# A minibinder for a BTB domain-containing protein from Caenorhabditis auriculariae

Target sequence: MVFDCTVTLNVGGQLFYTRRSTLANRGENELYKIYSGQTMAESNGTYFIDRDPTLFRYILNYLRDGRVIFPDDPLIMAQLFQEAKALGLEELAEKISLSSKNATGYHDFKF

Starting binder sequence: SSEDERFLRILRRYLAQLKRQLREAQRAVEAAEPGSEEGRAAERRVKRLRRAIESSKEFIEKFAEALAQ

In silico complex, binder last:
Amino acid sequence: MVFDCTVTLNVGGQLFYTRRSTLANRGENELYKIYSGQTMAESNGTYFIDRDPTLFRYILNYLRDGRVIFPDDPLIMAQLFQEAKALGLEELAEKISLSSKNATGYHDFKF
Amino acid sequence: SSEDERFLRILRRYLAQLKRQLREAQRAVEAAEPGSEEGRAAERRVKRLRRAIESSKEFIEKFAEALAQ
Repeated sequence: MVFDCTVTLNVGGQLFYTRRSTLANRGENELYKIYSGQTMAESNGTYFIDRDPTLFRYILNYLRDGRVIFPDDPLIMAQLFQEAKALGLEELAEKISLSSKNATGYHDFKF
Repeated sequence: SSEDERFLRILRRYLAQLKRQLREAQRAVEAAEPGSEEGRAAERRVKRLRRAIESSKEFIEKFAEALAQ
């Protein structure tokens, strides 16, 4: 289906695959610009995101499910905050900065 | 608490590491020939590090505010 096809994202050299509609789930942000057509694909049809891919799965999980789970690690939290700010995901950034860990030592946000 | 203070110490150490990396990247810009790819790559790294430093400072401030509540 052309409307909700698979989109290939190249994040700093690592490929991620998601449904196009996933990019629209959490309001306007840098990933929403791909959905809306404001960001152009590369000649090979992929969308390049000039970011480190290490924590990008958390961003996609946030967009997919409105929920993100990650360990209570100050470096992971600081770096995920940086990525959320860079991608214009302000609600996610706010939640990370206000978070407290659960009994298992993980953060689990539902939006 | 002592756990919260440890958390802040780790964050501040990370910020210090980013600042050191910024100085290294700035030196690479100065050492590169004008118009070279090495110089352009170093300039992109400087921009990324400045953004990371600003985000890290913002995160530390927000974390400290949350602890005061």

Every structure here comes from computation rather than measurement, as does every verdict on whether a change strengthens binding, weakens it or leaves it alone.

## Along the binder's second helix

We begin with A64K, in helix 2 of the binder, where the alanine has no steady contact with the target. This design is predicted to bind better than the starting one. The lysine makes no lasting contact either, so the interface does not explain the gain. We keep A64K, and this design becomes the incumbent, the best so far, on which the next is built.

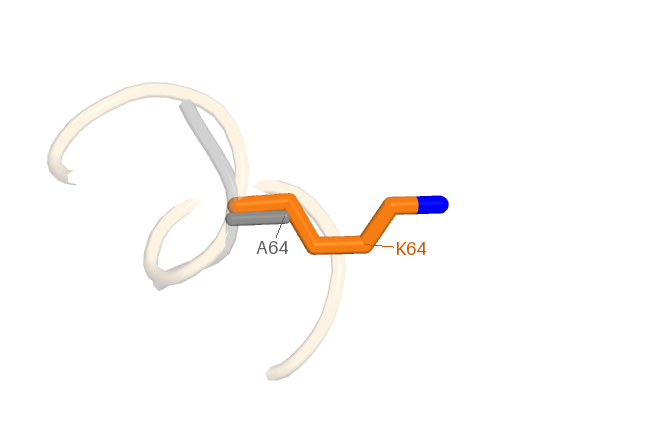
Close-up of A64K, with the old side chain in gray and the new one in orange; target residues, otherwise blue, are too distant to be drawn. Each close-up shows one of several predicted models, with close polar atoms joined by dashes; the text follows the consensus of the predictions, so the two can differ.

Next come E58I and F59I together. E58 rests against the target's F81 and forms a salt bridge with its K85, while F59 nestles among target residues M77, A78, F81, I96 and S97. The pair is expected to reduce affinity sharply, and the binder can no longer be placed with confidence. Losing the charge pair could be responsible, as could fitting a branched isoleucine into the phenylalanine's space. The incumbent stays.

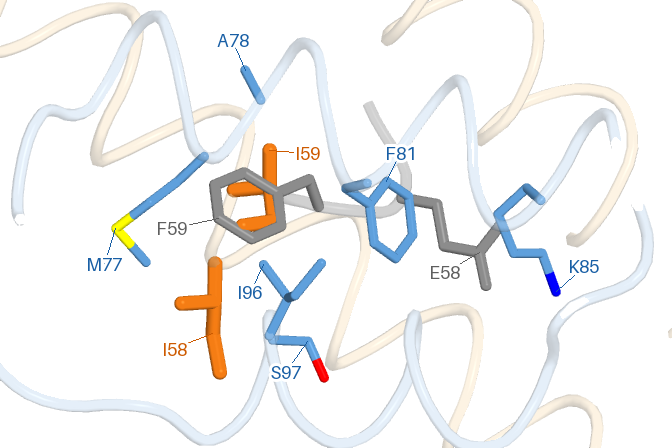
E58I and F59I, with target residues M77, A78, F81, K85, I96 and S97.

F63K replaces a phenylalanine on helix 2 that makes no consistent contact. The result is predicted to bind better. K63 hydrogen-bonds to the backbone of the target's S99, so a long, flexible donor seems to suit this spot, where an aromatic ring has nothing to offer the backbone. F63K is carried forward.

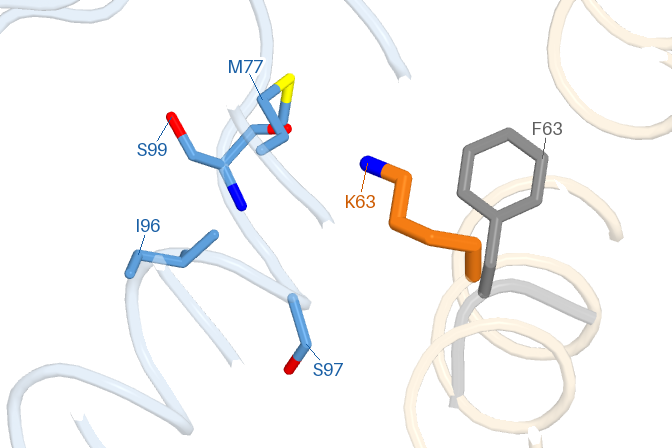
F63K, with target residues M77, I96, S97 and S99.

With A52L, we enlarge a helix 2 alanine that only grazes the target's Q82. Predicted affinity is essentially unchanged. L52 leans on Q82 and gains a backbone hydrogen bond to it, but the binder's S55 loses contact with the target's F81. These effects may cancel, and we stay with the incumbent.

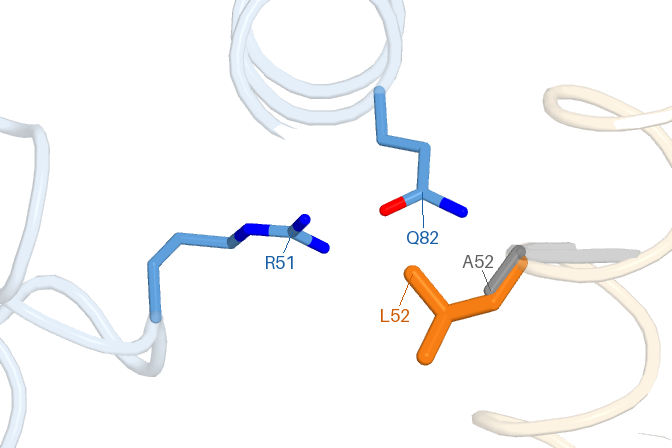
A52L, with target residues R51 and Q82.

## The P74 patch and the F81 face

On helix 1, we try I10L and L11K. Both original residues lie against the target's P74, and I10 also reaches its L75. This design is predicted to bind far worse. It has no reliable pose, so we cannot read its contacts. A charged lysine beside a nonpolar patch is a plausible cause, although the reshaped side chain at 10 may contribute. Neither mutation is kept.

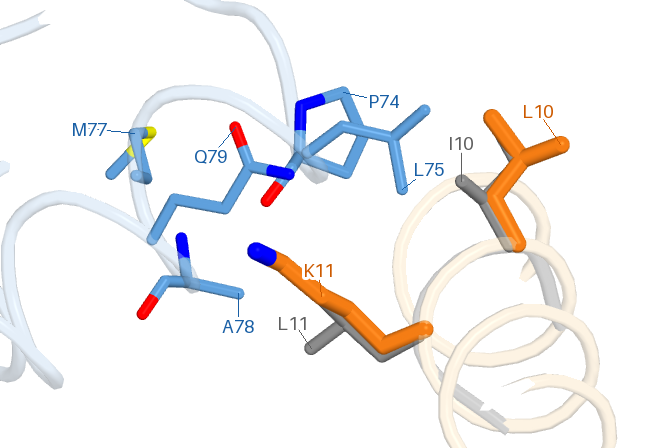
I10L and L11K, laid onto the earlier design's pose, with target residues P74, L75, M77, A78 and Q79.

Back on helix 2, E58K is paired with K62Y. E58 bridges to the target's K85, and K62, in the incumbent, to its E94; both lie against target F81, and K62 also meets target S97. A large reduction in affinity is expected. The packing partners remain, but both salt bridges vanish and K58 sits close to the like charge of K85. That repulsion is a likely contributor, though we cannot separate it from the tyrosine's effect. The incumbent holds.

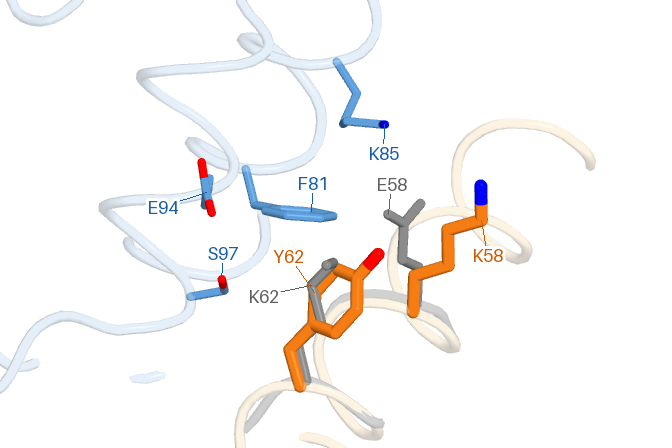
E58K and K62Y, with target residues F81, K85, E94 and S97.

Now take A52Y with S55G. A52 just brushes the target's Q82, whereas S55 sits against both Q82 and target F81. The design is predicted to bind worse. Y52 gains packing and a backbone hydrogen bond with Q82, but G55 hardly reaches either partner. Glycine may leave a gap and loosen the helix, or the tyrosine may fit poorly. We discard both.

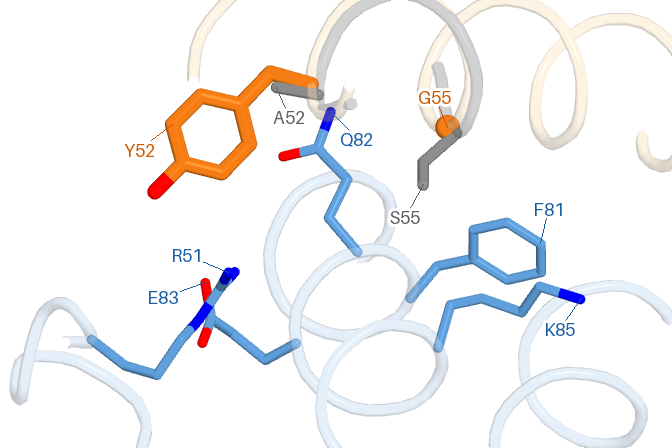
A52Y and S55G, with target residues including F81, Q82 and K85.

K62L arrives together with L67F. K62 lies across the target's F81 and S97 and pairs with its E94; L67, near the end of helix 2, has no steady partner. These mutations are expected to enhance affinity. L62 keeps the packing and gives up the salt bridge, while F67 remains off the interface. Leucine may be a better nonpolar neighbor for F81, though an indirect effect of F67 is possible. Both enter the incumbent.

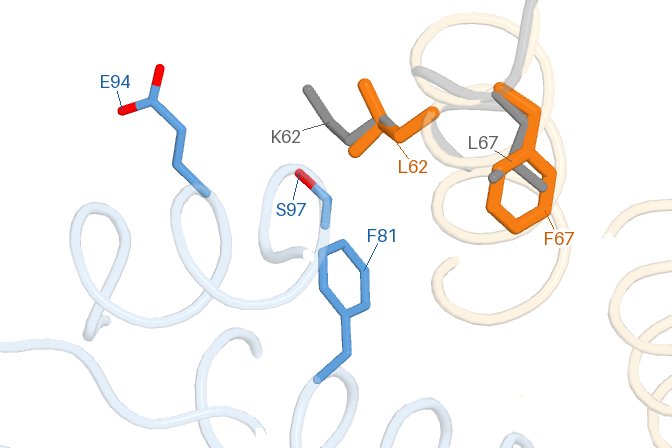
K62L and L67F, with target residues F81, E94 and S97.

## Around Q82 and the edges of the site

S55A, on its own, removes the hydroxyl from the serine facing the target's F81 and Q82. The design is predicted to bind about as well as the incumbent. Alanine keeps both contacts, and the binder's Y14 now packs against Q82. The hydroxyl appears dispensable, but with no gain the mutation is set aside.

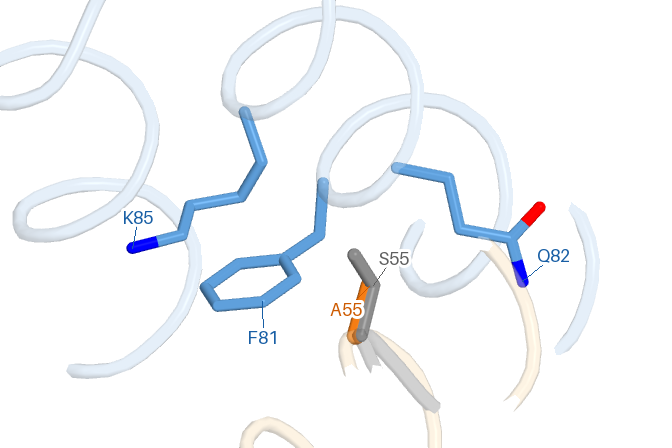
S55A, with target residues F81, Q82 and K85.

Then we combine L11A, S55A and K63R. L11 touches the target's P74, and S55 its F81 and Q82. K63 by now rests on target S97 and hydrogen-bonds to the backbone of S97 and S99. Affinity is expected to stay about level. A11 scarcely reaches P74, A55 keeps its partners, and R63 adds a backbone bond to target I96. Elsewhere, the binder's Y14 gains packing on Q82 while its F59 loses I96. Gains and losses may balance, and the incumbent is unchanged.

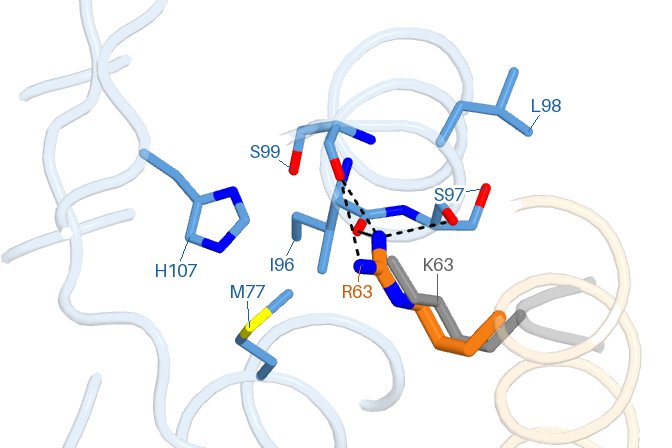
K63R, with target residues including I96, S97 and S99.

A25T alters a helix 1 residue with no stable contact to the target. The prediction is for much the same binding. Threonine finds no partner either, which probably explains the indifference, and we leave it behind.

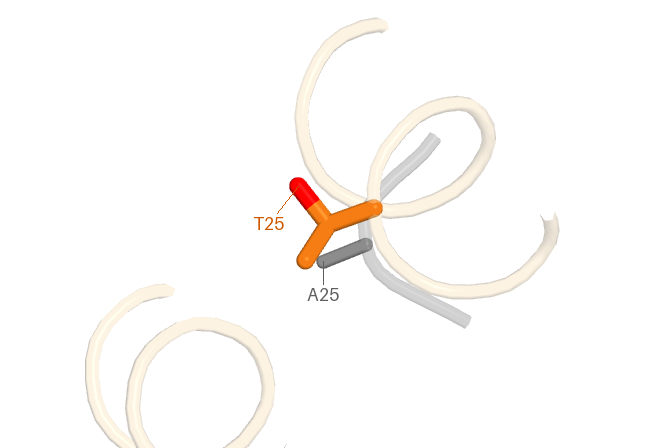
A25T, with no target residue near enough to be drawn.

In the following design, I10T accompanies A52G. I10 covers the target's P74 and L75, and A52 skims its Q82. Together they are expected to preserve affinity. T10 retains both partners, perhaps because threonine shares isoleucine's branched shape. G52 makes a backbone hydrogen bond to Q82, which evidently needs no side chain. The incumbent remains.

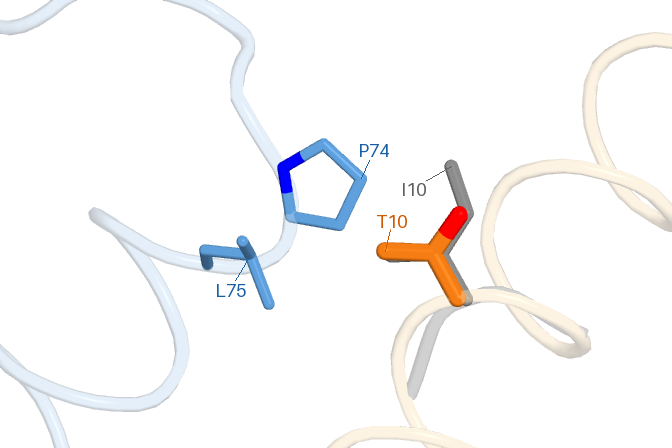
I10T, with target residues P74 and L75.

Consider R48Q, R51G and S55A, all on helix 2. The binder's R48 is in marginal contact with the target's D50, its R51 has no steady partner, and S55 faces target F81 and Q82. This combination is predicted to bind better. Q48 hydrogen-bonds to the backbone of D50, G51 makes no contact, and A55 keeps its packing. The binder's Y14 settles against Q82, while K63 loses its bond to target S99. Since S55A alone is neutral, the gain probably involves one or both arginine replacements, perhaps through the new hydrogen bond. All three are carried forward.

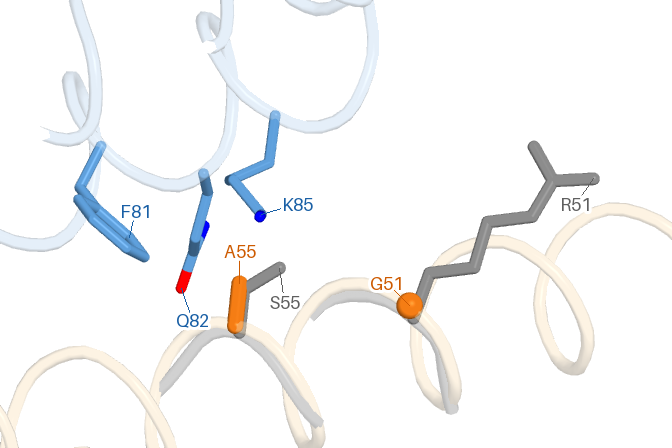
S55A and R51G, with target residues F81, Q82 and K85.

## The M77 surface and its neighbors

F59L changes the side chain seated among the target's M77, A78, F81, I96 and S97. We see little difference in predicted affinity. Leucine keeps all of these but I96, and the binder's K63 picks up contact with M77. An aromatic ring thus seems optional here, provided a suitably shaped nonpolar group fills the space. The incumbent keeps F59.

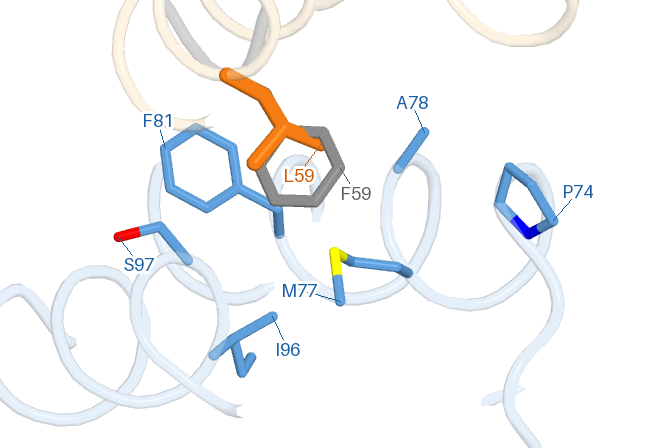
F59L, with target residues including M77, A78, F81, I96 and S97.

F7Y and L11Y put tyrosines on helix 1, where F7 lies against the target's P74 and M77, and L11 against P74. The pair is expected to reduce affinity. Y7 hydrogen-bonds to target D72 but loses M77, and Y11 extends to target A78. The binder's E3 leaves D72's like charge and meets target K101, while K63 gains backbone bonds to target I96 and S99. The added contacts do not account for the decline; perhaps the larger, more polar side chains suit this nonpolar patch poorly. Both are dropped.

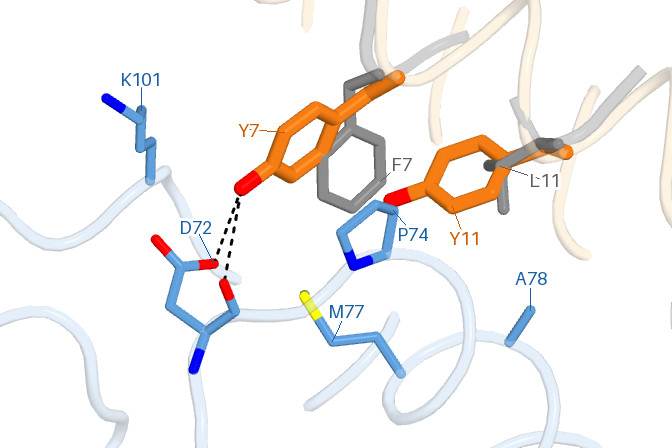
F7Y and L11Y, with target residues D72, P74, M77, A78 and K101.

## From D50 across to S97

R44K swaps one positive residue for another on helix 2, where the arginine only brushes the target's D50. The design is predicted to bind comparably. K44 packs against D50 and forms a salt bridge with it, but a charge pair at the rim, competing with water, may be worth little. We retain the incumbent.

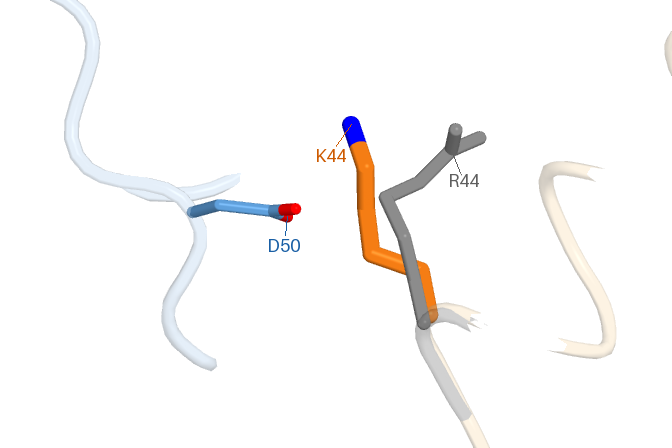
R44K, with target residue D50.

We turn to A55M with L62S. Both original residues touch the target's F81, with A55 also meeting its Q82 and L62 its S97. Binding is predicted to be much worse. M55 keeps its partners and reaches target K85, but the binder's Y14 no longer packs on Q82. S62 loses F81 and barely meets S97. New hydrogen bonds from K63 to target S99, and E3's separation from target D72, do not compensate. Crowding at 55 and lost coverage at 62 are both plausible causes, and neither mutation survives.

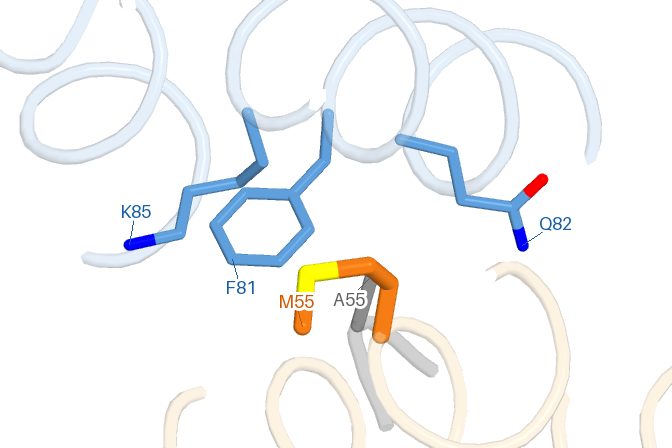
A55M, with target residues F81, Q82 and K85.

Another design brings together A52F, L62Y and A66G. A52 lightly touches the target's Q82, L62 rests on its F81 and S97, and A66 grazes S97. These mutations are expected to reduce affinity greatly. F52 packs on Q82, Y62 keeps leucine's partners, and G66 loses contact. The binder's K63 regains its backbone bond to target S99, but Q48 loses its bond to target D50. Both designs with Y62 fare very poorly, which suggests an awkward fit, although tyrosine is never tested there alone. The incumbent stands.

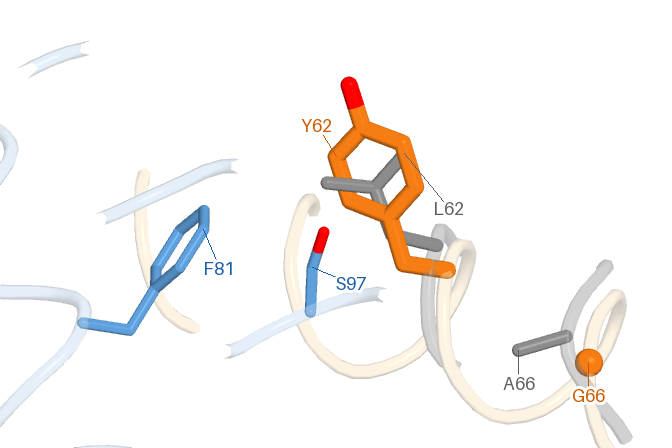
L62Y and A66G, with target residues F81 and S97.

## What this target wants

The best design overall carries R48Q, R51G, S55A, K62L, F63K, A64K and L67F. It has a confidently modelled interface and is predicted to bind far better than the starting binder.

Final binder sequence: SSEDERFLRILRRYLAQLKRQLREAQRAVEAAEPGSEEGRAAERRVKQLRGAIEASKEFIELKKEAFAQ

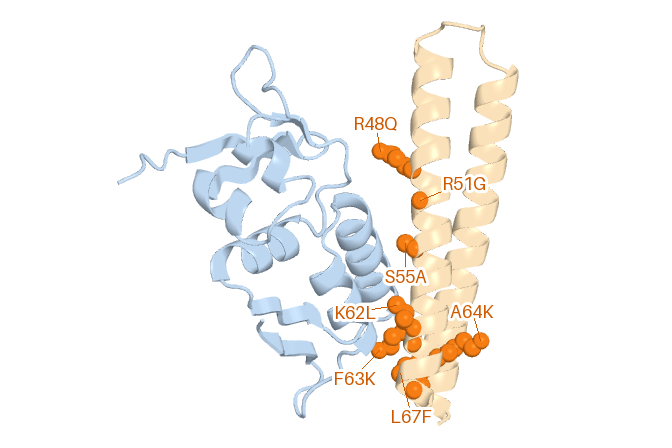
The whole final complex, with the target in pale blue, the binder in pale orange and side chains that differ from the start as orange spheres.

The predictions favor nonpolar coverage of the target's surface from P74 to F81. On binder helix 1, F7, I10 and L11 gather around P74, while Y14 lies along the target helix and hydrogen-bonds to its Q82. Threonine at 10 and alanine at 11 are tolerated in the combinations tried. On helix 2, the predictions favor phenylalanine or leucine at 59, leucine at 62, and a small alanine or serine at 55, all against target F81.

Around that core, they favor glutamate at binder position 58, opposite the target's K85, and lysine or arginine at 63, donating hydrogen bonds to the target backbone near S97. Glutamine at 48, reaching the backbone of target D50, may also help. Extra contacts from 44 or 52 bring no predicted gain.

The choices to avoid all come from combined mutations, so their individual blame is uncertain: isoleucines at 58 and 59, lysine at 11 or 58, tyrosines at 7 and 11, glycine or methionine at 55, an aromatic ring at 52, and serine or tyrosine at 62.